# Side-chain substitutions in a minibinder against an eL8-family domain protein

The target was a Gemmatimonadota protein containing a ribosomal protein eL8/eL30/eS12/Gadd45 domain, and the sequence used may represent just one domain of it.

Target sequence: MAEGIPRPIPPPERALADILGLAARARALVHGTDMTRKAVREGEVRSVLLAGDAAPAQAQKLVPLLEARRVPFHVCLSREALGFAIGRGPVSAVGITNDSFAKRVAVLVAALSSPQG

Starting 93-residue minibinder: SIKEVQKKGYEEGQKIVKEMEKEAKEAKSPKEALKIVKEHQNKVYEVLMEVDKKIEKEPNPKPLEEKFDDEVLELGNIAHKLVAKYKAKIAAQ

A model of the two together, with the target as the first chain:
């Protein structure tokens, strides 16, 4: 087995995209505003990512429901970045349906939001 | 070696899924079975997350990722189907 030089540790945004891709492959998330709303109503969603450039109408379909159901959400990434992370075209929202993935995502999102020194 | 790490991770994931199926069948109610399945699902996913992190650090991760994608899909589908099964049994009350 070749033991080359390891790749550098990815930046928090890249690490977030990688974990979202894994979650998609593991069927631990749903994507798109409508599917996310459905999953929230069914009690399946542990947290939501909203794209920073999601249209206000799309956010209005989700945010009041998330607040009423006390489902945490994070606004991060563009629609293109979020979609690319999960192997799809641009998406406004992703609902994470597993606790372990949700915890990992929260840590990585916090790393994106850290104040610059 | 990374191939040995990946193989052991897959085998551990398979073991957890087998325990999940057995313990869920022995549960006293569909609600208890669902809790058991979700707890084991978390363990499987934590194993897969650790393997994924190590694959991503390899100089040439792509061939490993292709095989790993199949493993992740297999284990994730089993857990997903069991979650759906017991949710349906609870809803049928």

The target's site combined a hydrophobic patch (Ile19, Leu22, Ala26 and Phe101) with polar Asn98 and Ser100, basic Arg25, Arg27 and Arg104, and acidic Asp18 and Glu44. The binder met it with its second and third helices. All structures and outcomes here were computed, and none was confirmed by experiment. Each trial modified the best design so far, called the reference, and was compared with it.

1. The variant with glycine in place of Asn42 and glutamate in place of Pro59 was predicted to be a weaker binder than the reference. Binder Asn42, in the second helix, had hydrogen-bonded to target Asn98, while the loop residue Pro59 had no stable contact. Glycine removes that side chain and tends to destabilize helices, a plausible cost, but the variant could not be placed reliably and neither substitution was isolated.

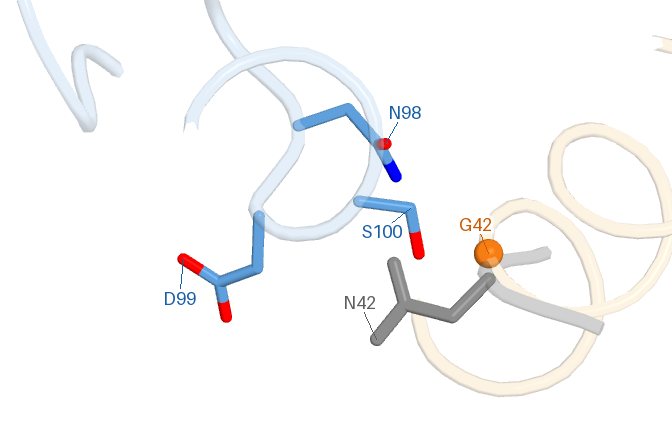
Glycine in place of Asn42 near target Asn98, Asp99 and Ser100, with the old side chain in gray, the new residue in orange and target residues in blue. The close-ups each come from a single predicted structure, whose polar contacts are dashed; the description keeps to bonds found in a majority of the models.

2. With proline in place of Leu48 and valine in place of Glu58, the binder's predicted hold on the target loosened. Leu48 in the second helix had only grazed target Leu22, as had the loop residue Glu58 at target Arg7. No dependable complex emerged. Proline interrupts helical hydrogen bonding, so damage to the helix seemed a likelier cause than the loss of either contact.

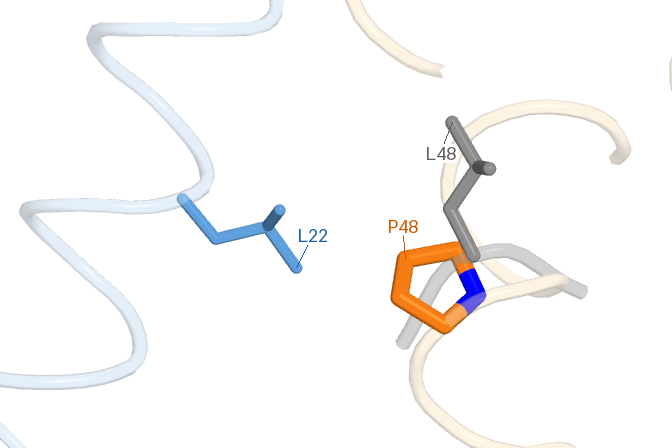
Proline in place of Leu48 near target Leu22, with the variant laid onto the earlier design's pose.

3. The computed affinity of the variant with lysine in place of Glu56 came out far ahead of the reference. Glu56, late in the second helix, had rested against target Asp18, putting two negative charges together. Lysine kept the packing without that repulsion, which probably outweighed its own proximity to positive target Arg25. Binder Asp52 also gained a salt bridge to that arginine, and binder His80 a hydrogen bond to the backbone of target Ala26. This variant became the reference.

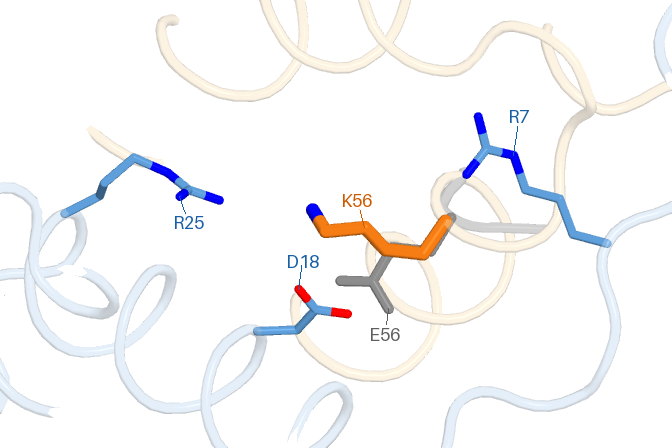
Lysine in place of Glu56, with target Arg7, Asp18 and Arg25.

4. Lysine in place of Glu46 and asparagine in place of His80 gave a much weaker predicted binder than the reference. Glu46 had packed against and hydrogen-bonded to target Ser100, which lysine hardly reached. In the third helix, Asn80 kept histidine's bond to the backbone of target Ala26 but lost the bond and packing with target Arg27. The salt bridge from binder Glu50 to target Arg104 also disappeared. Either substitution could have been responsible.

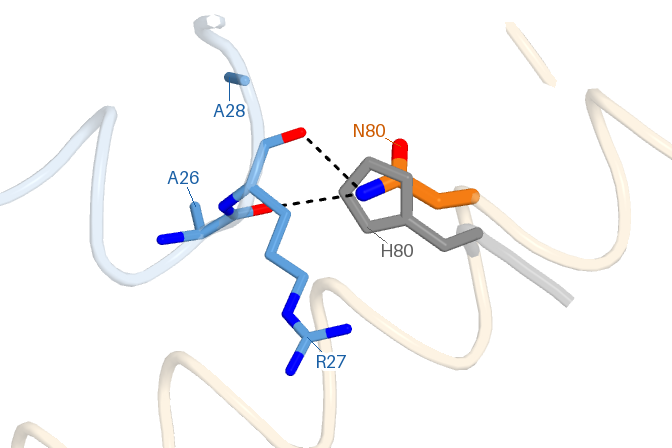
Asparagine in place of His80, with target Ala26, Arg27 and Ala28.

5. With phenylalanine in place of Met49 and arginine in place of His80, the modelled hold loosened sharply. Met49, in the second helix, had nestled among target Ile19, Leu22, Ser100, Phe101 and Arg104, and the rigid ring lost Ser100 and Phe101 from that set. Arg80 still lay against target Arg27, now pairing like charges. Hydrogen bonds from binder Tyr45 and Asn77 vanished too. Poor fit and repulsion may both have contributed.

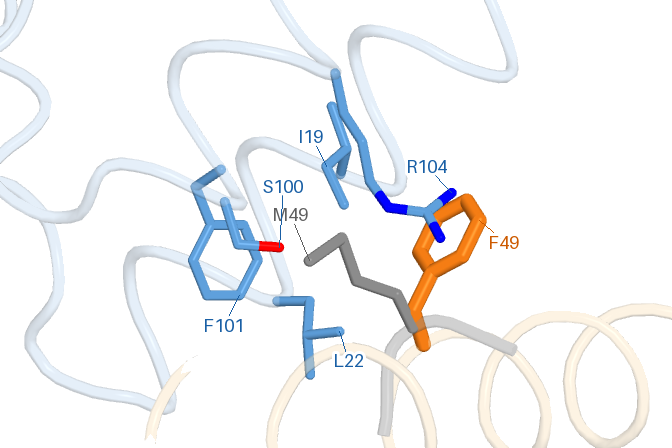
Phenylalanine in place of Met49, with target Ile19, Leu22, Ser100, Phe101 and Arg104.

6. The predicted affinity of the variant with histidine in place of Tyr45 fell far behind the reference. From the second helix, tyrosine had packed against target Ala26, Asn98 and Phe101 and hydrogen-bonded to the Ala26 backbone. The variant docked differently, with His45 against target Glu67 and Ala68. The smaller, more polar ring apparently could not anchor the original arrangement.

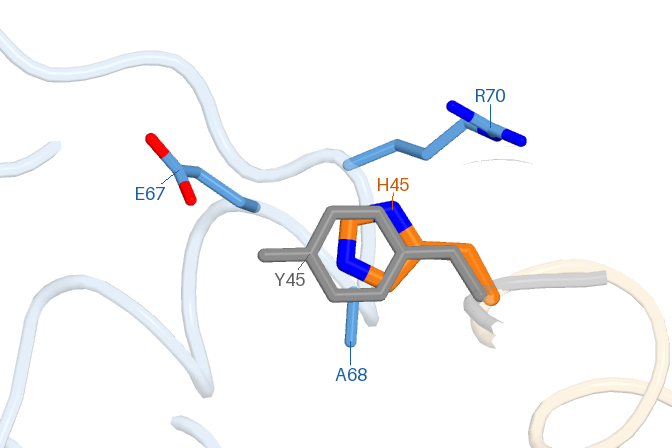
Histidine in place of Tyr45 near target Glu67, Ala68 and Arg70, with the old binder laid onto the new pose.

7. The variant with alanine in place of Leu73 and asparagine in place of Lys81 was a stronger predicted binder than the reference. Neither third-helix position had touched the target consistently, and afterward Ala73 merely brushed target Arg25. The Asp52 salt bridge and His80 hydrogen bond that the binder gained in trial 3 were lost, so the contacts did not explain the improvement. Both substitutions were carried forward.

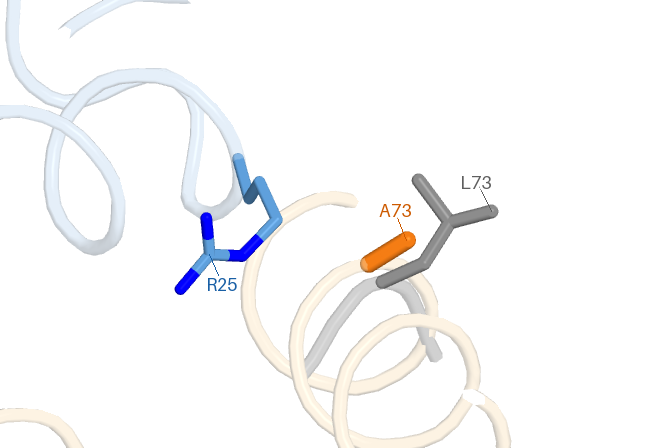
Alanine in place of Leu73, with target Arg25.

8. With glutamine in place of Met49 and aspartate in place of Val72, the computed hold became far looser. Met49 had covered much of the hydrophobic patch, and Val72, in the third helix, had packed against target Leu22, Arg25 and Ala26. The new placement was too uncertain to read. Burying polar or charged groups strips them of water, a likely penalty at both positions.

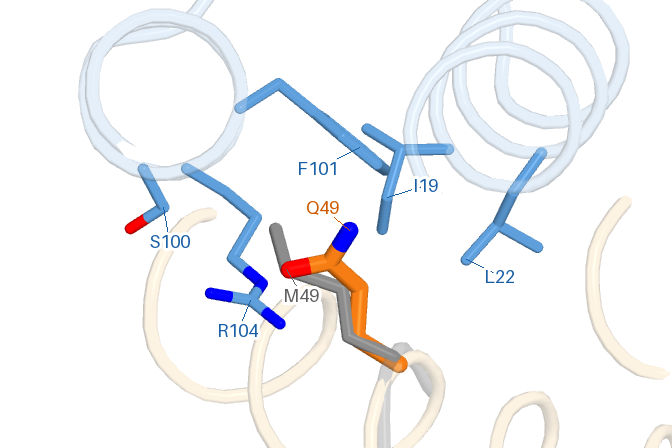
Glutamine in place of Met49 near target Ile19, Leu22, Ser100, Phe101 and Arg104, with the variant laid onto the earlier design's pose.

9. For tyrosine in place of Glu46 and arginine in place of Lys56, the expected affinity came out behind the reference. Arg56 formed a salt bridge with target Asp18, and binder Asn42 gained a backbone hydrogen bond with target Ser100. Tyr46, however, kept neither glutamate's bond to that serine nor its packing, a loss that may have outweighed the gains.

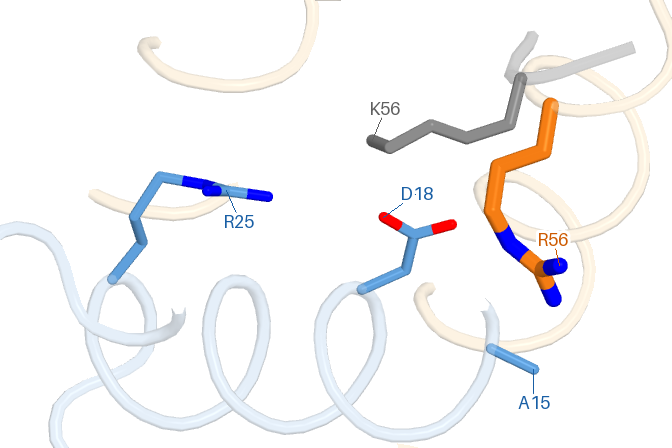
Arginine in place of Lys56, with target Ala15, Asp18 and Arg25.

10. The variant with arginine in place of Lys56 and glutamate in place of Asp69 was about equal to the reference in predicted binding, and was not kept. Arg56 again bridged to target Asp18, though near positive target Arg25. Glu69, in the third helix, preserved aspartate's packing and salt bridge with that arginine. Arg56 thus looked tolerable, which pointed toward Tyr46 as the liability in trial 9 without proving it.

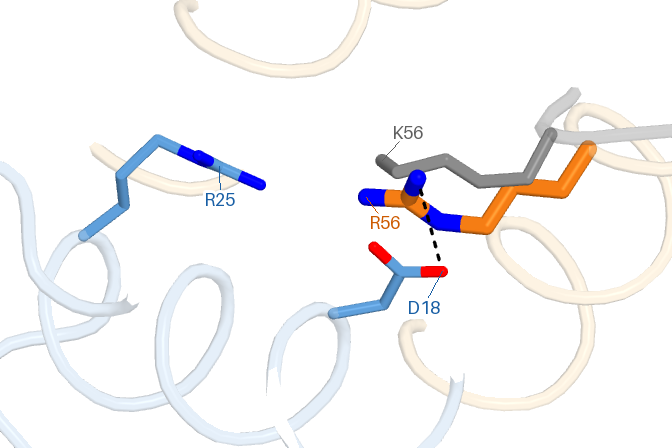
Arginine in place of Lys56, with target Asp18 and Arg25.

11. With glycine in place of Asn42 and tryptophan in place of Val72, the predicted hold slackened greatly. In the reference, Asn42 hydrogen-bonded to target Asn98 and Ser100, while Val72 sat against target Leu22, Arg25 and Ala26. The variant had no trustworthy pose. Tryptophan may have been too bulky for valine's space, compounding the removal of asparagine's polar side chain.

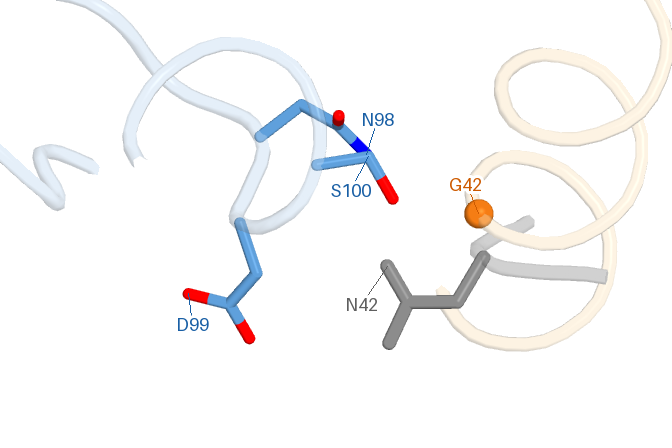
Glycine in place of Asn42, with target Asn98, Asp99 and Ser100.

12. The modelled affinity of the variant with methionine in place of Gly76 trailed the reference by a wide margin. This third-helix glycine had just skimmed target Ala26, and methionine packed against it. Although two salt bridges appeared elsewhere, binder Asn42 lost its contacts with target Ser100, and binder Val72 its packing on target Arg25. The added bulk probably wedged closely fitted surfaces out of alignment.

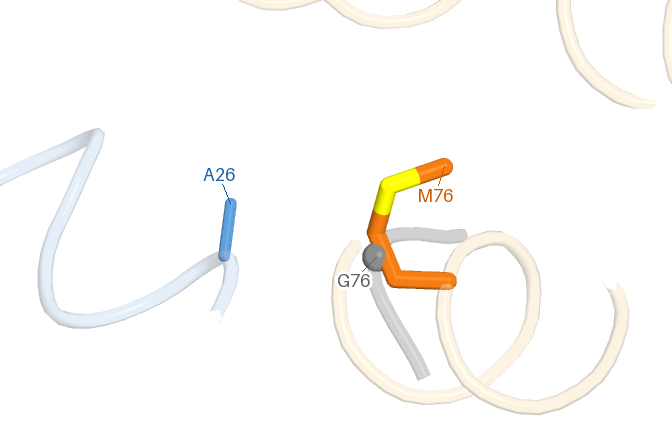
Methionine in place of Gly76, with target Ala26.

13. Isoleucine in place of Val72 and asparagine in place of His80 made a weaker predicted binder than the reference. Ile72 retained all of valine's partners, whereas Asn80 traded packing on target Arg27 for glancing contact with it and Ala26. Binder Asn42 also lost its hydrogen bond to target Ser100. The contacts cast suspicion on Asn80, though it was never tested alone.

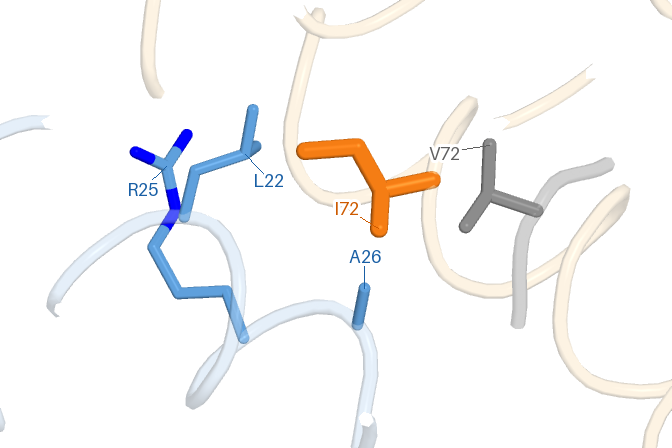
Isoleucine in place of Val72, with target Leu22, Arg25 and Ala26.

14. With alanine in place of Glu23 and glutamate in place of Asn42, the computed hold loosened drastically. Position 23, in the first helix, made no lasting target contact in either form. Glu42 still hydrogen-bonded to target Asn98 and Ser100, though it no longer packed against the serine, and binder Lys38 gained a salt bridge to target Glu44. These contacts did not account for so large a drop.

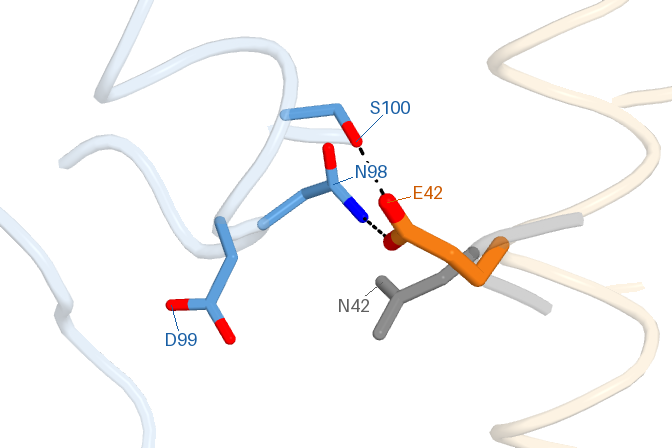
Glutamate in place of Asn42, with target Asn98, Asp99 and Ser100.

15. The predicted affinity of the variant with tyrosine in place of Asp69 and arginine in place of Asn77 came out ahead of the reference. Along the third helix, Tyr69 gave up a salt bridge but still packed against target Arg25, and Arg77 exchanged a hydrogen bond to target Arg27 for packing. Binder Phe68 newly met target Leu22. Broader packing may have repaid the lost polar bonds, though neither substitution could be credited separately. Both entered the reference.

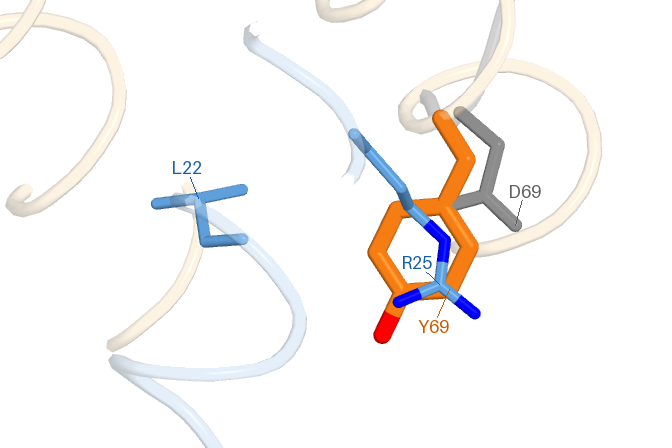
Tyrosine in place of Asp69, with target Leu22 and Arg25.

16. The variant with isoleucine in place of Tyr45 was essentially no different from the reference in modelled binding. Isoleucine lost the contacts with target Ala26 and Ala28, including the backbone hydrogen bond, but packed against target Asn98, Ser100 and Phe101. Binder Lys57 gained a backbone bond to target Arg7, while binder Glu46 lost its packing. Set beside trial 6, this suggested that hydrophobic packing mattered more here than a ring or hydrogen bond. Tyrosine was retained.

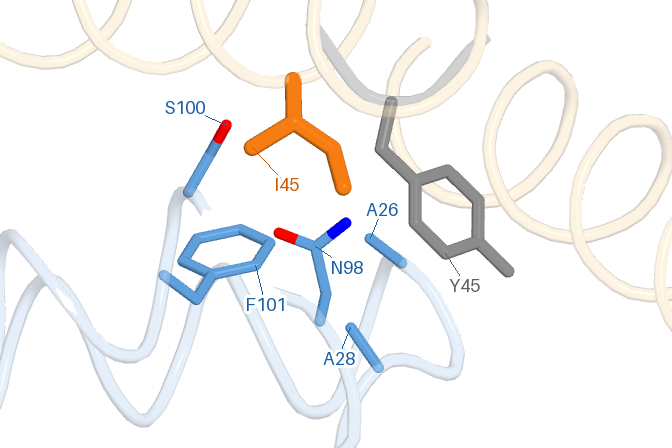
Isoleucine in place of Tyr45, with target Ala26, Ala28, Asn98, Ser100 and Phe101.

The best design overall came from trial 15 and was predicted to bind far better than the start, with a confidently modelled interface. It carried lysine in place of Glu56, tyrosine in place of Asp69, alanine in place of Leu73, arginine in place of Asn77 and asparagine in place of Lys81.

Final sequence: SIKEVQKKGYEEGQKIVKEMEKEAKEAKSPKEALKIVKEHQNKVYEVLMEVDKKIKKEPNPKPLEEKFYDEVAELGRIAHNLVAKYKAKIAAQ

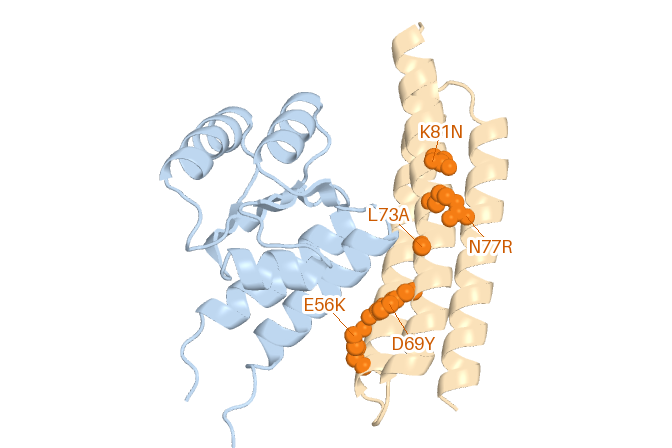
The whole final complex, with the target in pale blue, the binder in pale orange and side chains that differ from the start as orange spheres.

Against this target, the predictions favored a closely fitted hydrophobic center on the binder: flexible methionine at 49, compact valine at 72, and tyrosine or isoleucine at 45, with glycine at 76 leaving room for target Ala26. Around it, they favored keeping binder Asn42 and Glu46 beside target Asn98 and Ser100, and binder His80 against target Arg27, although that evidence came from paired substitutions. Binder position 56 suited lysine or arginine facing target Asp18, and binder Tyr69 and Arg77 together suited the target's Arg25 and Arg27. Binder Lys87 formed a salt bridge with target Glu44 but was never varied.

The predictions disfavored an acid at binder position 56, histidine at 45 and bulk at 76. They also went against variants that brought polar or oversized side chains to 49 and 72, or glycine or proline into the second helix. An extra salt bridge alone was a poor guide to predicted binding.